Designing a nanobody against a HutD-family protein

The target is a HutD-family protein from Actinomycetes, possibly a single domain of it. The binder is a nanobody, and its site on the target is made mostly of loops, with a few strand residues. Every structure and every effect on binding described here is computed, and none is measured.

Target sequence: MDGTAVLRWDDLTVTPWKNGGGSTRGLASSPSGSTLADFDWRVSVAEVGADGPFSAFPRIDRVIMLVDGGTMVLDVDGVAHTLGRFDSLAFDGEAATTCRLPSGPTRDLNLMTRRGRARGSLVAVDVAGQYETVVGEGDVAVLVALTPGLILAPGRGLGALDSVMRDRPGSLRISGTGTLAEIRISPQR

Starting nanobody: QVQLQESGGGLVQAGGSLRLSCAASGITISDFFMAWYRQTPGKQRERIAIIYEDGDTDYVDSVKGRFTISRDDAKNTMYLQMNSLIPEDTAVYYCNLNAVTEGLEGRFWGRGTQVTVSS

Here is the predicted structure of the unmutated complex.
């Protein structure tokens, strides 16, 4: 697997929040061994079980996508944004952000990138048969299965919230029928 | 327990100046970024200035050039110098401190201080 890794949802470490209102699974981060205070970029999934303020992150661009649950409302510096299934929102990590969960608990895919160190994008992609994306030198791609029905290779199906990561030049190919989130990360000097 | 206490608000004539202070207790501010927000009745709370742990700053356009955010980590205090005040600056001003954590914690607010700019 030429720089390709499969990240199974059930194998990810769950970190409960101190307040008991949810949990986080880290999917990938850089540099290896980095913390919440010093990462260049980080991909995670939060299980949000209660209304409340989100943590703020200095010098970080954030993108959040609602990947499970009905509806989430994010108030970002006083402006309300309603997210339905697979909607995303880009916002500054410094913003005073609170969430409301009018339809109960959610799972949220988070991309965080440090300004001046990395740039990134997070978009939903519908797969109808085949999807291919190409990873260039210095780039990282993370594909997150949002639905069942996606296949990395014969005998290697992806369940919902399983992920595939590639950090070397080459292709990632996904077949089947479903929806994935494509995360792209590149260095910024 | 973390507390942020604003002071320095009050009534001032248009064109005048005020200096707001935010004294922190229960947390050492040196490792965290802080911000000033303001809110007028019937409007959303607006972040107007931010200061990072390394002293870098940023401002919204409406206050840039007139307001200066600063910090004195030895006194555990953040400041907002407000010059050339106009009636549109009338608001409650809030101090905000942000600790990085997983989830729904790590943000702290002061109780606010009223600034009133008369014409």
């Amino acid at each position: 697997m030429d720089g390709t890794a499969v990240l199974r949802w059930d194998d990810l470490t769950v970190t409960p929040w101190k307040n008991g209102g949810g949990s986080t699974r880290g999917l990938a981060s850089s540099p290896s061994g980095s913390t919440l205070a010093d990462f260049d970029w980080r991909v995670s999934v939060a299980e949000v079980g209660a209304d409340g303020p989100f943590s703020a992150f200095p010098r970080i661009d954030r993108v959040i996508m609602l990947v499970d649950g009905g509806t989430m409302v994010l108030d970002v510096d006083g402006v309300a944004h309603t997210l339905g299934r697979f909607d995303s929102l880009a916002f500054d990590g410094e913003a005073a952000t609170t969430c409301r969960l009018p339809s109960g608990p959610t799972r949220d895919l988070n991309l965080m990138t440090r300004r001046g160190r990395a740039r990134g994008s997070l978009v939903a992609v519908d797969v109808a048969g085949q999807y291919e994306t190409v990873v260039g030198e210095g780039d990282v791609a993370v594909l997150v299965a949002l639905t069942p029905g996606l296949i990395l290779a014969p005998g290697r199906g992806l369940g919902a919230l399983d992920s595939v990561m590639r950090d070397r030049p080459g292709s990632l190919r996904i077949s089947g029928t479903g929806t994935l989130a494509e995360i792209r990360i590149s260095p910024q000097r | 327990q973390v507390q942020l206490q604003e002071s320095g608000g009050g009534l001032v004539q248009a064109g005048g100046s005020l200096r707001l202070s935010c004294a922190a207790s229960g947390i050492t501010i040196s490792d965290f970024f802080m911000a000033w927000y303001r809110q007028t009745p019937g409007k959303q709370r607006e972040r107007i200035a931010i200061i990072y742990e390394d002293g870098d700053t940023d401002y919204v356009d409406s206050v840039k050039g007139r307001f200066t955010i600063s910090r004195d980590d030895a006194k555990n205090t953040m400041y907002l110098q407000m010059n050339s005040l106009i009636p549109e600056d009338t608001a409650v001003y809030y101090c905000n401190l942000n600790a990085v954590t997983e989830g729904l914690e790590g943000r702290f607010w002061g109780r606010g201080t009223q600034v009133t700019v008369s014409s």

Residues are numbered sequentially along each chain, without an antibody numbering scheme. At the start, the nanobody's CDR3 lies along the target's W17 to N19 and P53 to P58. Its CDR2 faces the target's R59 and E94, and its framework meets D77, G78 and A96. Each round makes one swap in the parent, the best design so far.

1. Is the binder with F33Y predicted to be weaker or stronger? Weaker. In the parent, F33 of CDR1 rests against the target's A56, F57, P58 and E94. Tyrosine adds only a hydroxyl, which may be hard to accommodate on this largely nonpolar patch. The variant has no reliable pose, however, so its contacts cannot confirm that. The parent stays.

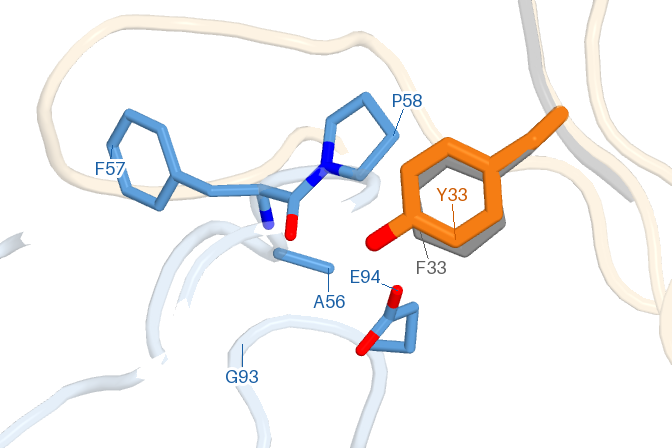
F33Y laid onto the parent's pose near the target's A56, F57, P58 and E94, with the old side chain gray, the new one orange and target residues blue. The close-ups each come from a single predicted structure, whose polar contacts are dashed; the text counts only contacts that most of the models share.

2. Would L104F be a predicted gain or loss for binding? A gain. The CDR3 leucine lies against the target's W17, G52, P53 and F54, and its backbone hydrogen-bonds to N19. Phenylalanine keeps all this and also reaches the target's G21, A50, D51 and C99. The binder's E105 gains a backbone bond to the target's P53, though a few contacts elsewhere lapse. Broader packing or a resettled loop could account for the gain. L104F is carried forward.

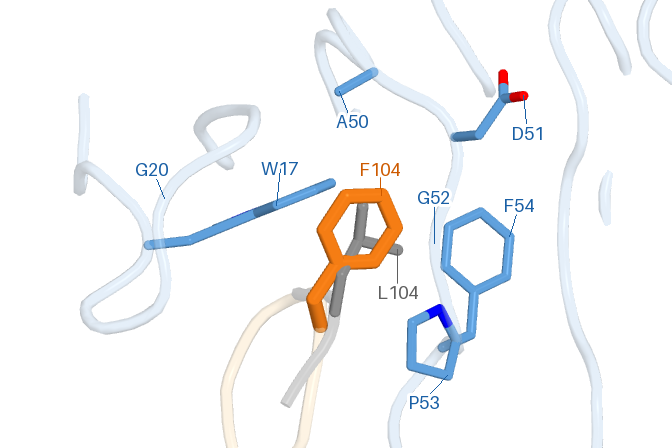
L104F beside the target's W17, A50, D51, G52, P53 and F54.

3. Is the D56W variant predicted to improve on the parent? No, it is a large step backward. D56 in CDR2 forms a salt bridge with the target's R59, whereas tryptophan only grazes that arginine. The swap gives up a matched charge and finds no real packing in return, which probably explains the drop.

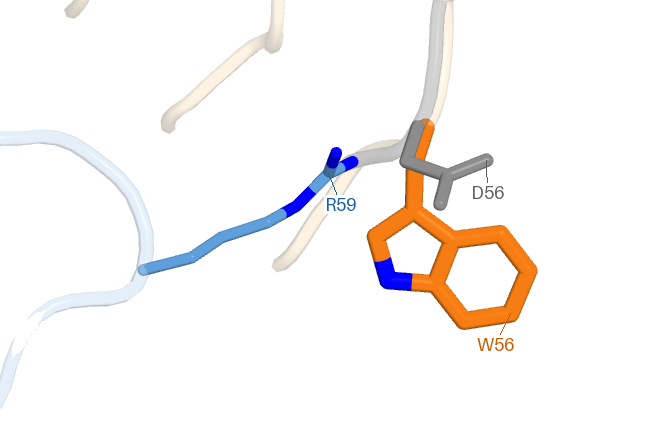
D56W beside the target's R59.

4. Up, down or flat: where does Y52H send predicted binding? Down, sharply. Y52 in CDR2 presses against the target's P58, R59 and E94 and hydrogen-bonds to E94. Histidine hardly reaches P58 and R59 and makes no bond to E94, and the binder's F33 loses touch with E94 too. The smaller ring seems too short to span the patch.

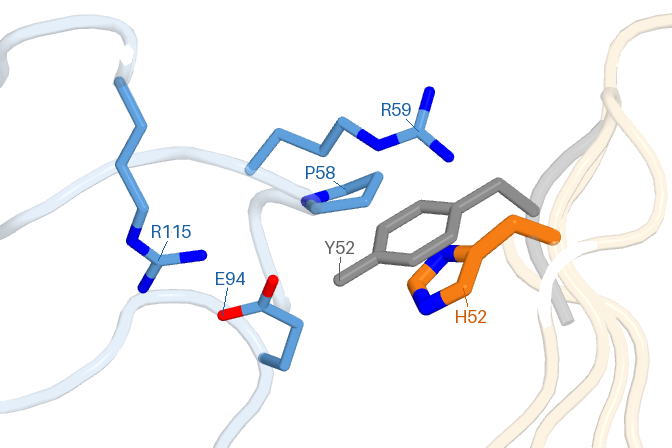
Y52H among the target's P58, R59, E94 and R115.

5. How would F33V change the modelled interaction? It would weaken it greatly. The parent's ring covers the target's A56, P58 and E94. Valine is nonpolar too, but short and branched, and probably cannot cover the same surface. This remains a guess, because the variant's position on the target is uncertain.

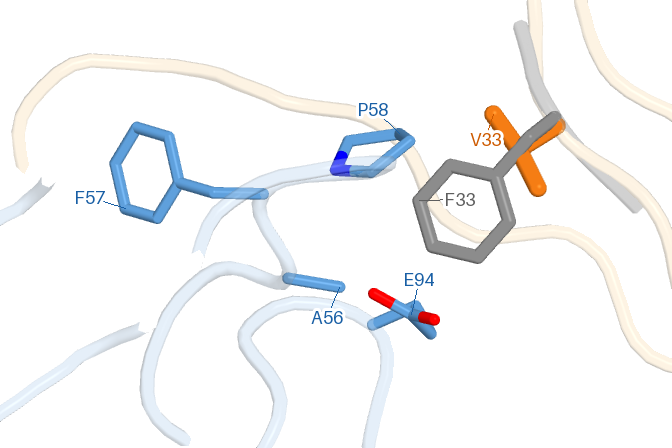
F33V near the target's A56, F57, P58 and E94.

6. With G103A, is predicted binding weaker or stronger? Weaker. G103 in CDR3 makes a backbone-to-backbone hydrogen bond with the target's S55. Alanine loses it and merely brushes the target's K18. The binder's T101 also loses its bond to S55, and its E102 comes away from the target's T24. Glycine permits backbone angles that other residues resist, so even a methyl group may reshape this loop.

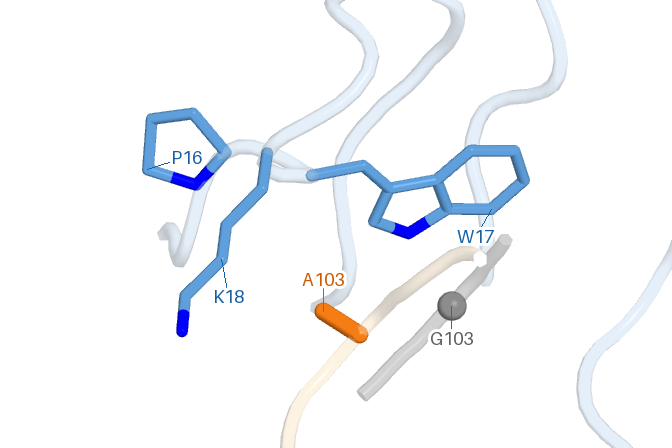
G103A near the target's P16, W17 and K18, with the parent laid onto the new pose.

7. Is G103L expected to bring a gain or a loss? A loss. Like alanine, leucine forfeits the backbone bond to the target's S55 and scarcely meets K18. The binder's E102 loses its hydrogen bond to the target's T24, and its F104 slips off W17 and G21. Since a small and a large side chain both disturb their neighbours, the loop probably depends on glycine for its shape.

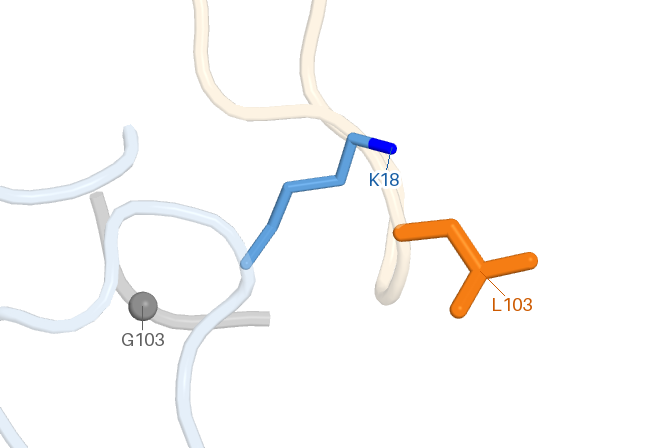
G103L near the target's K18, with the parent laid onto the new pose.

8. Does the prediction place Y52F ahead of the parent? No, a step behind. Phenylalanine still lies against the target's P58, R59 and E94, but without a hydroxyl it cannot hydrogen-bond to E94. No other contact changes, which suggests that the bond itself is valuable. The setback is milder than with histidine, where the packing went too.

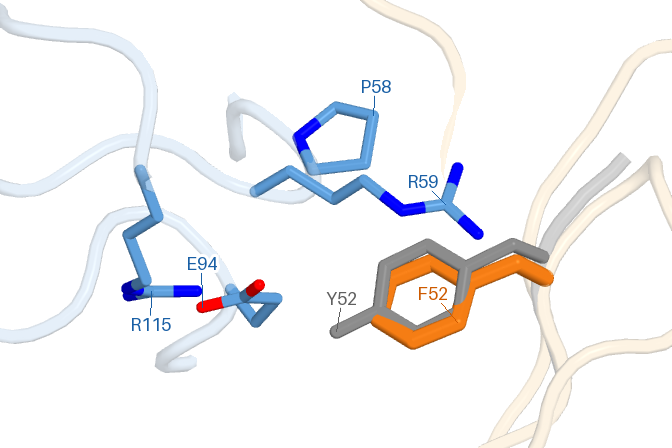
Y52F among the target's P58, R59, E94 and R115.

9. Does F33Y, now on the parent carrying L104F, move predicted binding up, down or neither? Down, a long way. F33 sits on the target's A56, P58 and E94, and once again the tyrosine variant has no dependable pose. The cause cannot be read from contacts, but the added hydroxyl is now disfavored in both backgrounds.

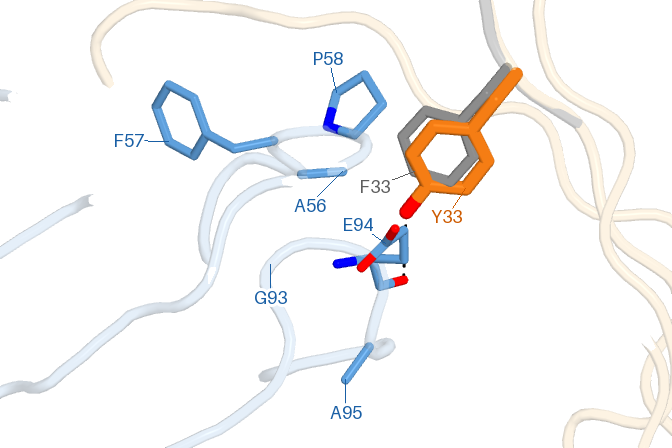
F33Y near the target's A56, F57, P58, E94 and A95.

10. What would Y52R do to the predicted interaction? It would weaken it. Arginine is long enough to keep contact with the target's P58 and R59, and it trades the hydrogen bond to E94 for a salt bridge. It also brings positive charge close to the target's R59 and R115. That repulsion may outweigh the new bridge, whereas neutral tyrosine engages E94 without this cost.

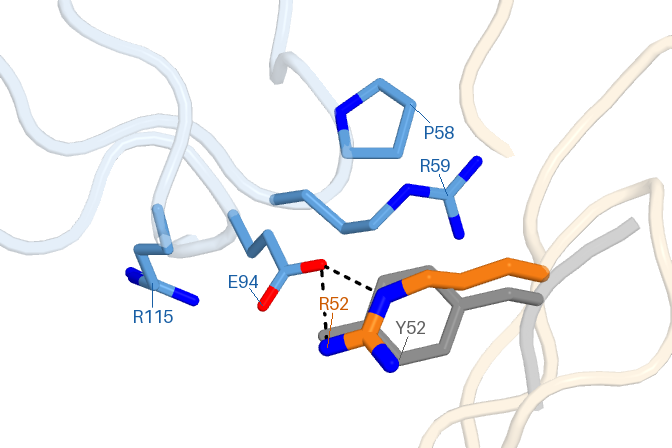
Y52R among the target's P58, R59, E94 and R115.

11. Weaker or stronger, by prediction: the binder with N98F? Much weaker. N98 in CDR3 touches the target's A56, and phenylalanine reaches P58 as well. But the binder's F33 loses A56 and E94, while its E105 and R107 take up different hydrogen bonds to the target's backbone. The new ring appears to crowd F33 off its patch, so the added contact may cost better ones.

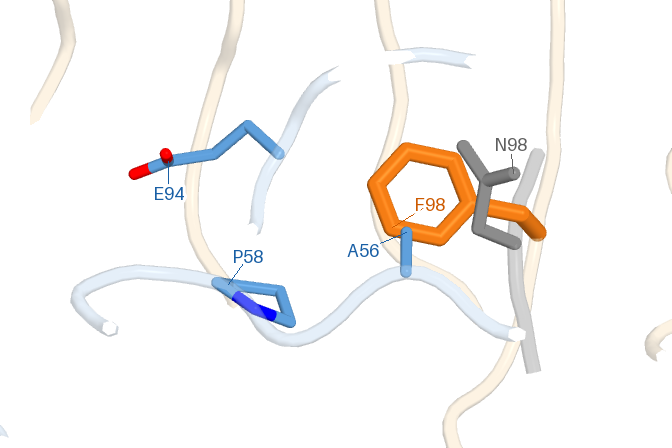
N98F beside the target's A56, P58 and E94.

12. Would Y52S count as a gain or a loss in modelled binding? A large loss. Serine keeps a hydroxyl but lacks the ring that lies against the target's P58 and R59 and carries that hydroxyl out to E94. With no trustworthy pose, the reason is inferred: both reach and a polar link seem to matter, and the shorter replacements, serine and histidine, fare worst.

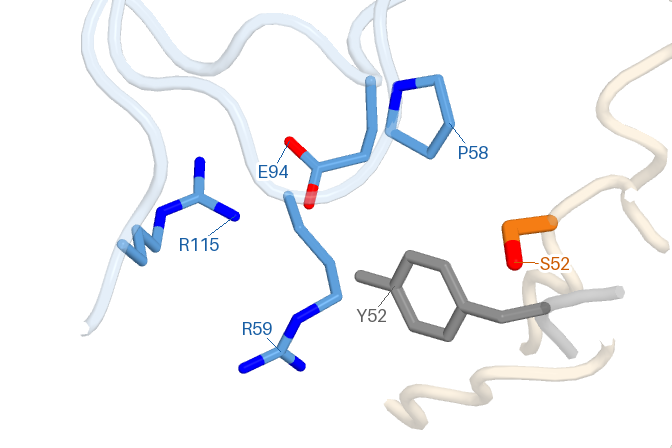
Y52S near the target's P58, R59, E94 and R115.

13. Is V100P predicted to be an improvement on the parent? Yes, an improvement. V100 in CDR3 touches the target's F57 and P58, while proline keeps only F57. The binder's F33 regains F57, but its F104 loses the target's G21 and its E105 loses the backbone bond to P53. These contacts do not explain the gain, though proline's rigid backbone may help hold the loop in a suitable shape. V100P joins L104F in the parent.

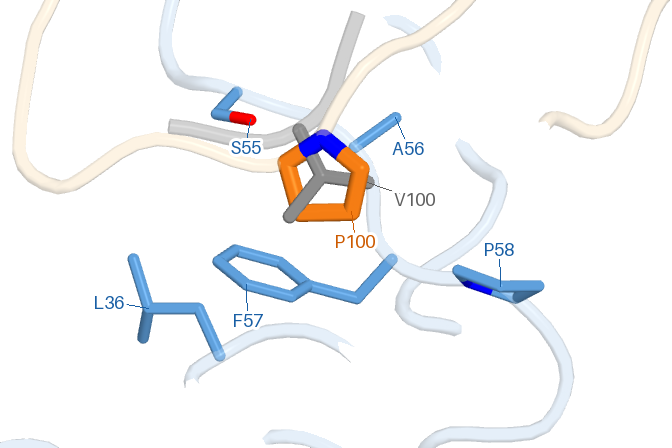
V100P near the target's L36, A56, F57 and P58.

14. Up, down or flat: how does F104G affect computed binding? Up. The ring's packing against the target's W17, A50 to F54 and C99 disappears, and glycine instead makes a backbone-to-backbone hydrogen bond with P53. The binder's P100 now reaches the target's L36 and A37, and its Y37 bonds to the backbone of A96. Both phenylalanine and glycine come out ahead of leucine, so size alone is no guide, and how the whole loop settles may matter more. Glycine is carried forward alongside P100.

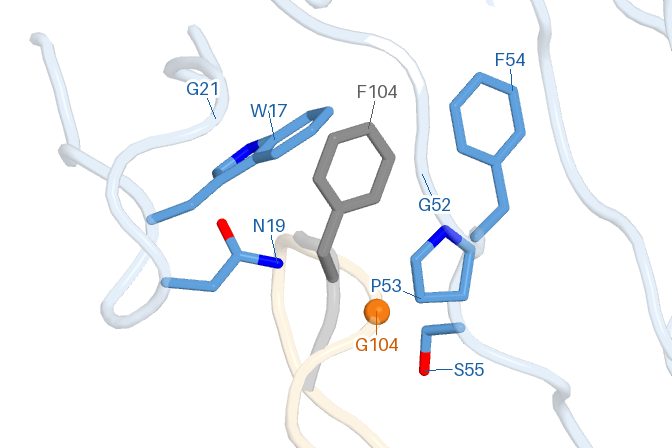
F104G near the target's W17, N19, P53, F54 and S55.

15. How is F33L expected to change the interaction? It would weaken it greatly. Phenylalanine spans the target's A56, F57, P58 and E94, but leucine holds only P58 and E94. The binder's P100 also loses the target's A37. Taken with valine and tyrosine, this suggests that the patch suits a broad, flat ring with no polar tip.

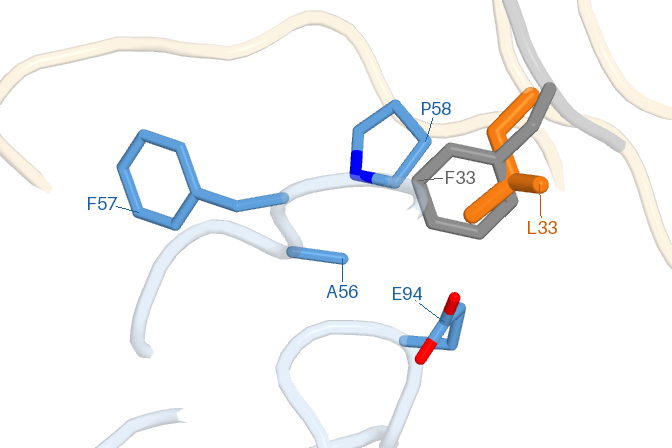
F33L near the target's A56, F57, P58 and E94.

16. Does T101V make the predicted binding weaker or stronger? Weaker. Valine has a similar shape to threonine and keeps this CDR3 position's backbone bond to the target's S55. Further along, the binder's G104 and E105 lose their bonds to the backbone of the target's P53 and K18, while its G103 and G104 form new ones to N19 and S55. Threonine's hydroxyl may help organize the loop, but the contacts do not show how. The parent stays.

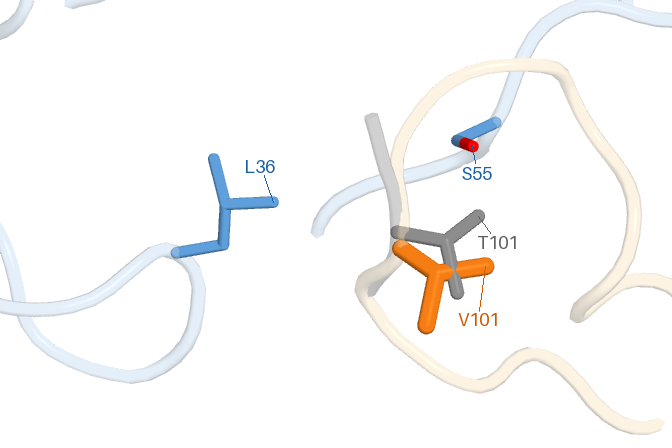
T101V near the target's L36 and S55.

The best design is the one from round 14, which is V100P+L104G relative to the start. It has a confidently modelled interface and is predicted to bind far better than the starting nanobody.

Final nanobody: QVQLQESGGGLVQAGGSLRLSCAASGITISDFFMAWYRQTPGKQRERIAIIYEDGDTDYVDSVKGRFTISRDDAKNTMYLQMNSLIPEDTAVYYCNLNAPTEGGEGRFWGRGTQVTVSS

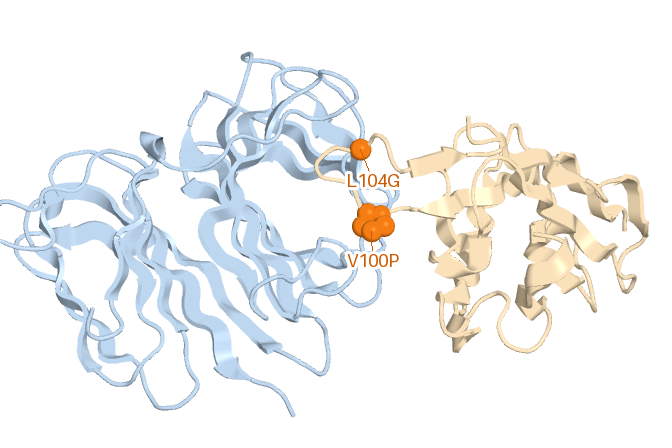
The whole final complex, with the target pale blue, the binder pale orange and the side chains that differ from the start shown as orange spheres.

For this target, the predictions favor phenylalanine at binder position 33, covering the target's A56 to P58 and E94, and tyrosine at 52, supplying both packing and a hydrogen bond to E94. They favor keeping the binder's acidic D56, which pairs with the target's R59. The binder's D54 and E102 form salt bridges with the target's R59 and R42, and its framework Y37 and R47 hold D77, although none of these is tested by a swap.

In CDR3, backbone shape appears to count for more than bulk. The predictions favor the modest asparagine at 98, proline at 100, threonine at 101 and glycine at 103 and 104, in a loop whose backbone bonds to the target's P53 and S55. They argue against shrinking or hydroxylating the binder's F33, shortening its Y52, bringing positive charge near the target's R59 and R115, and adding bulk at binder positions 56, 98 or 103.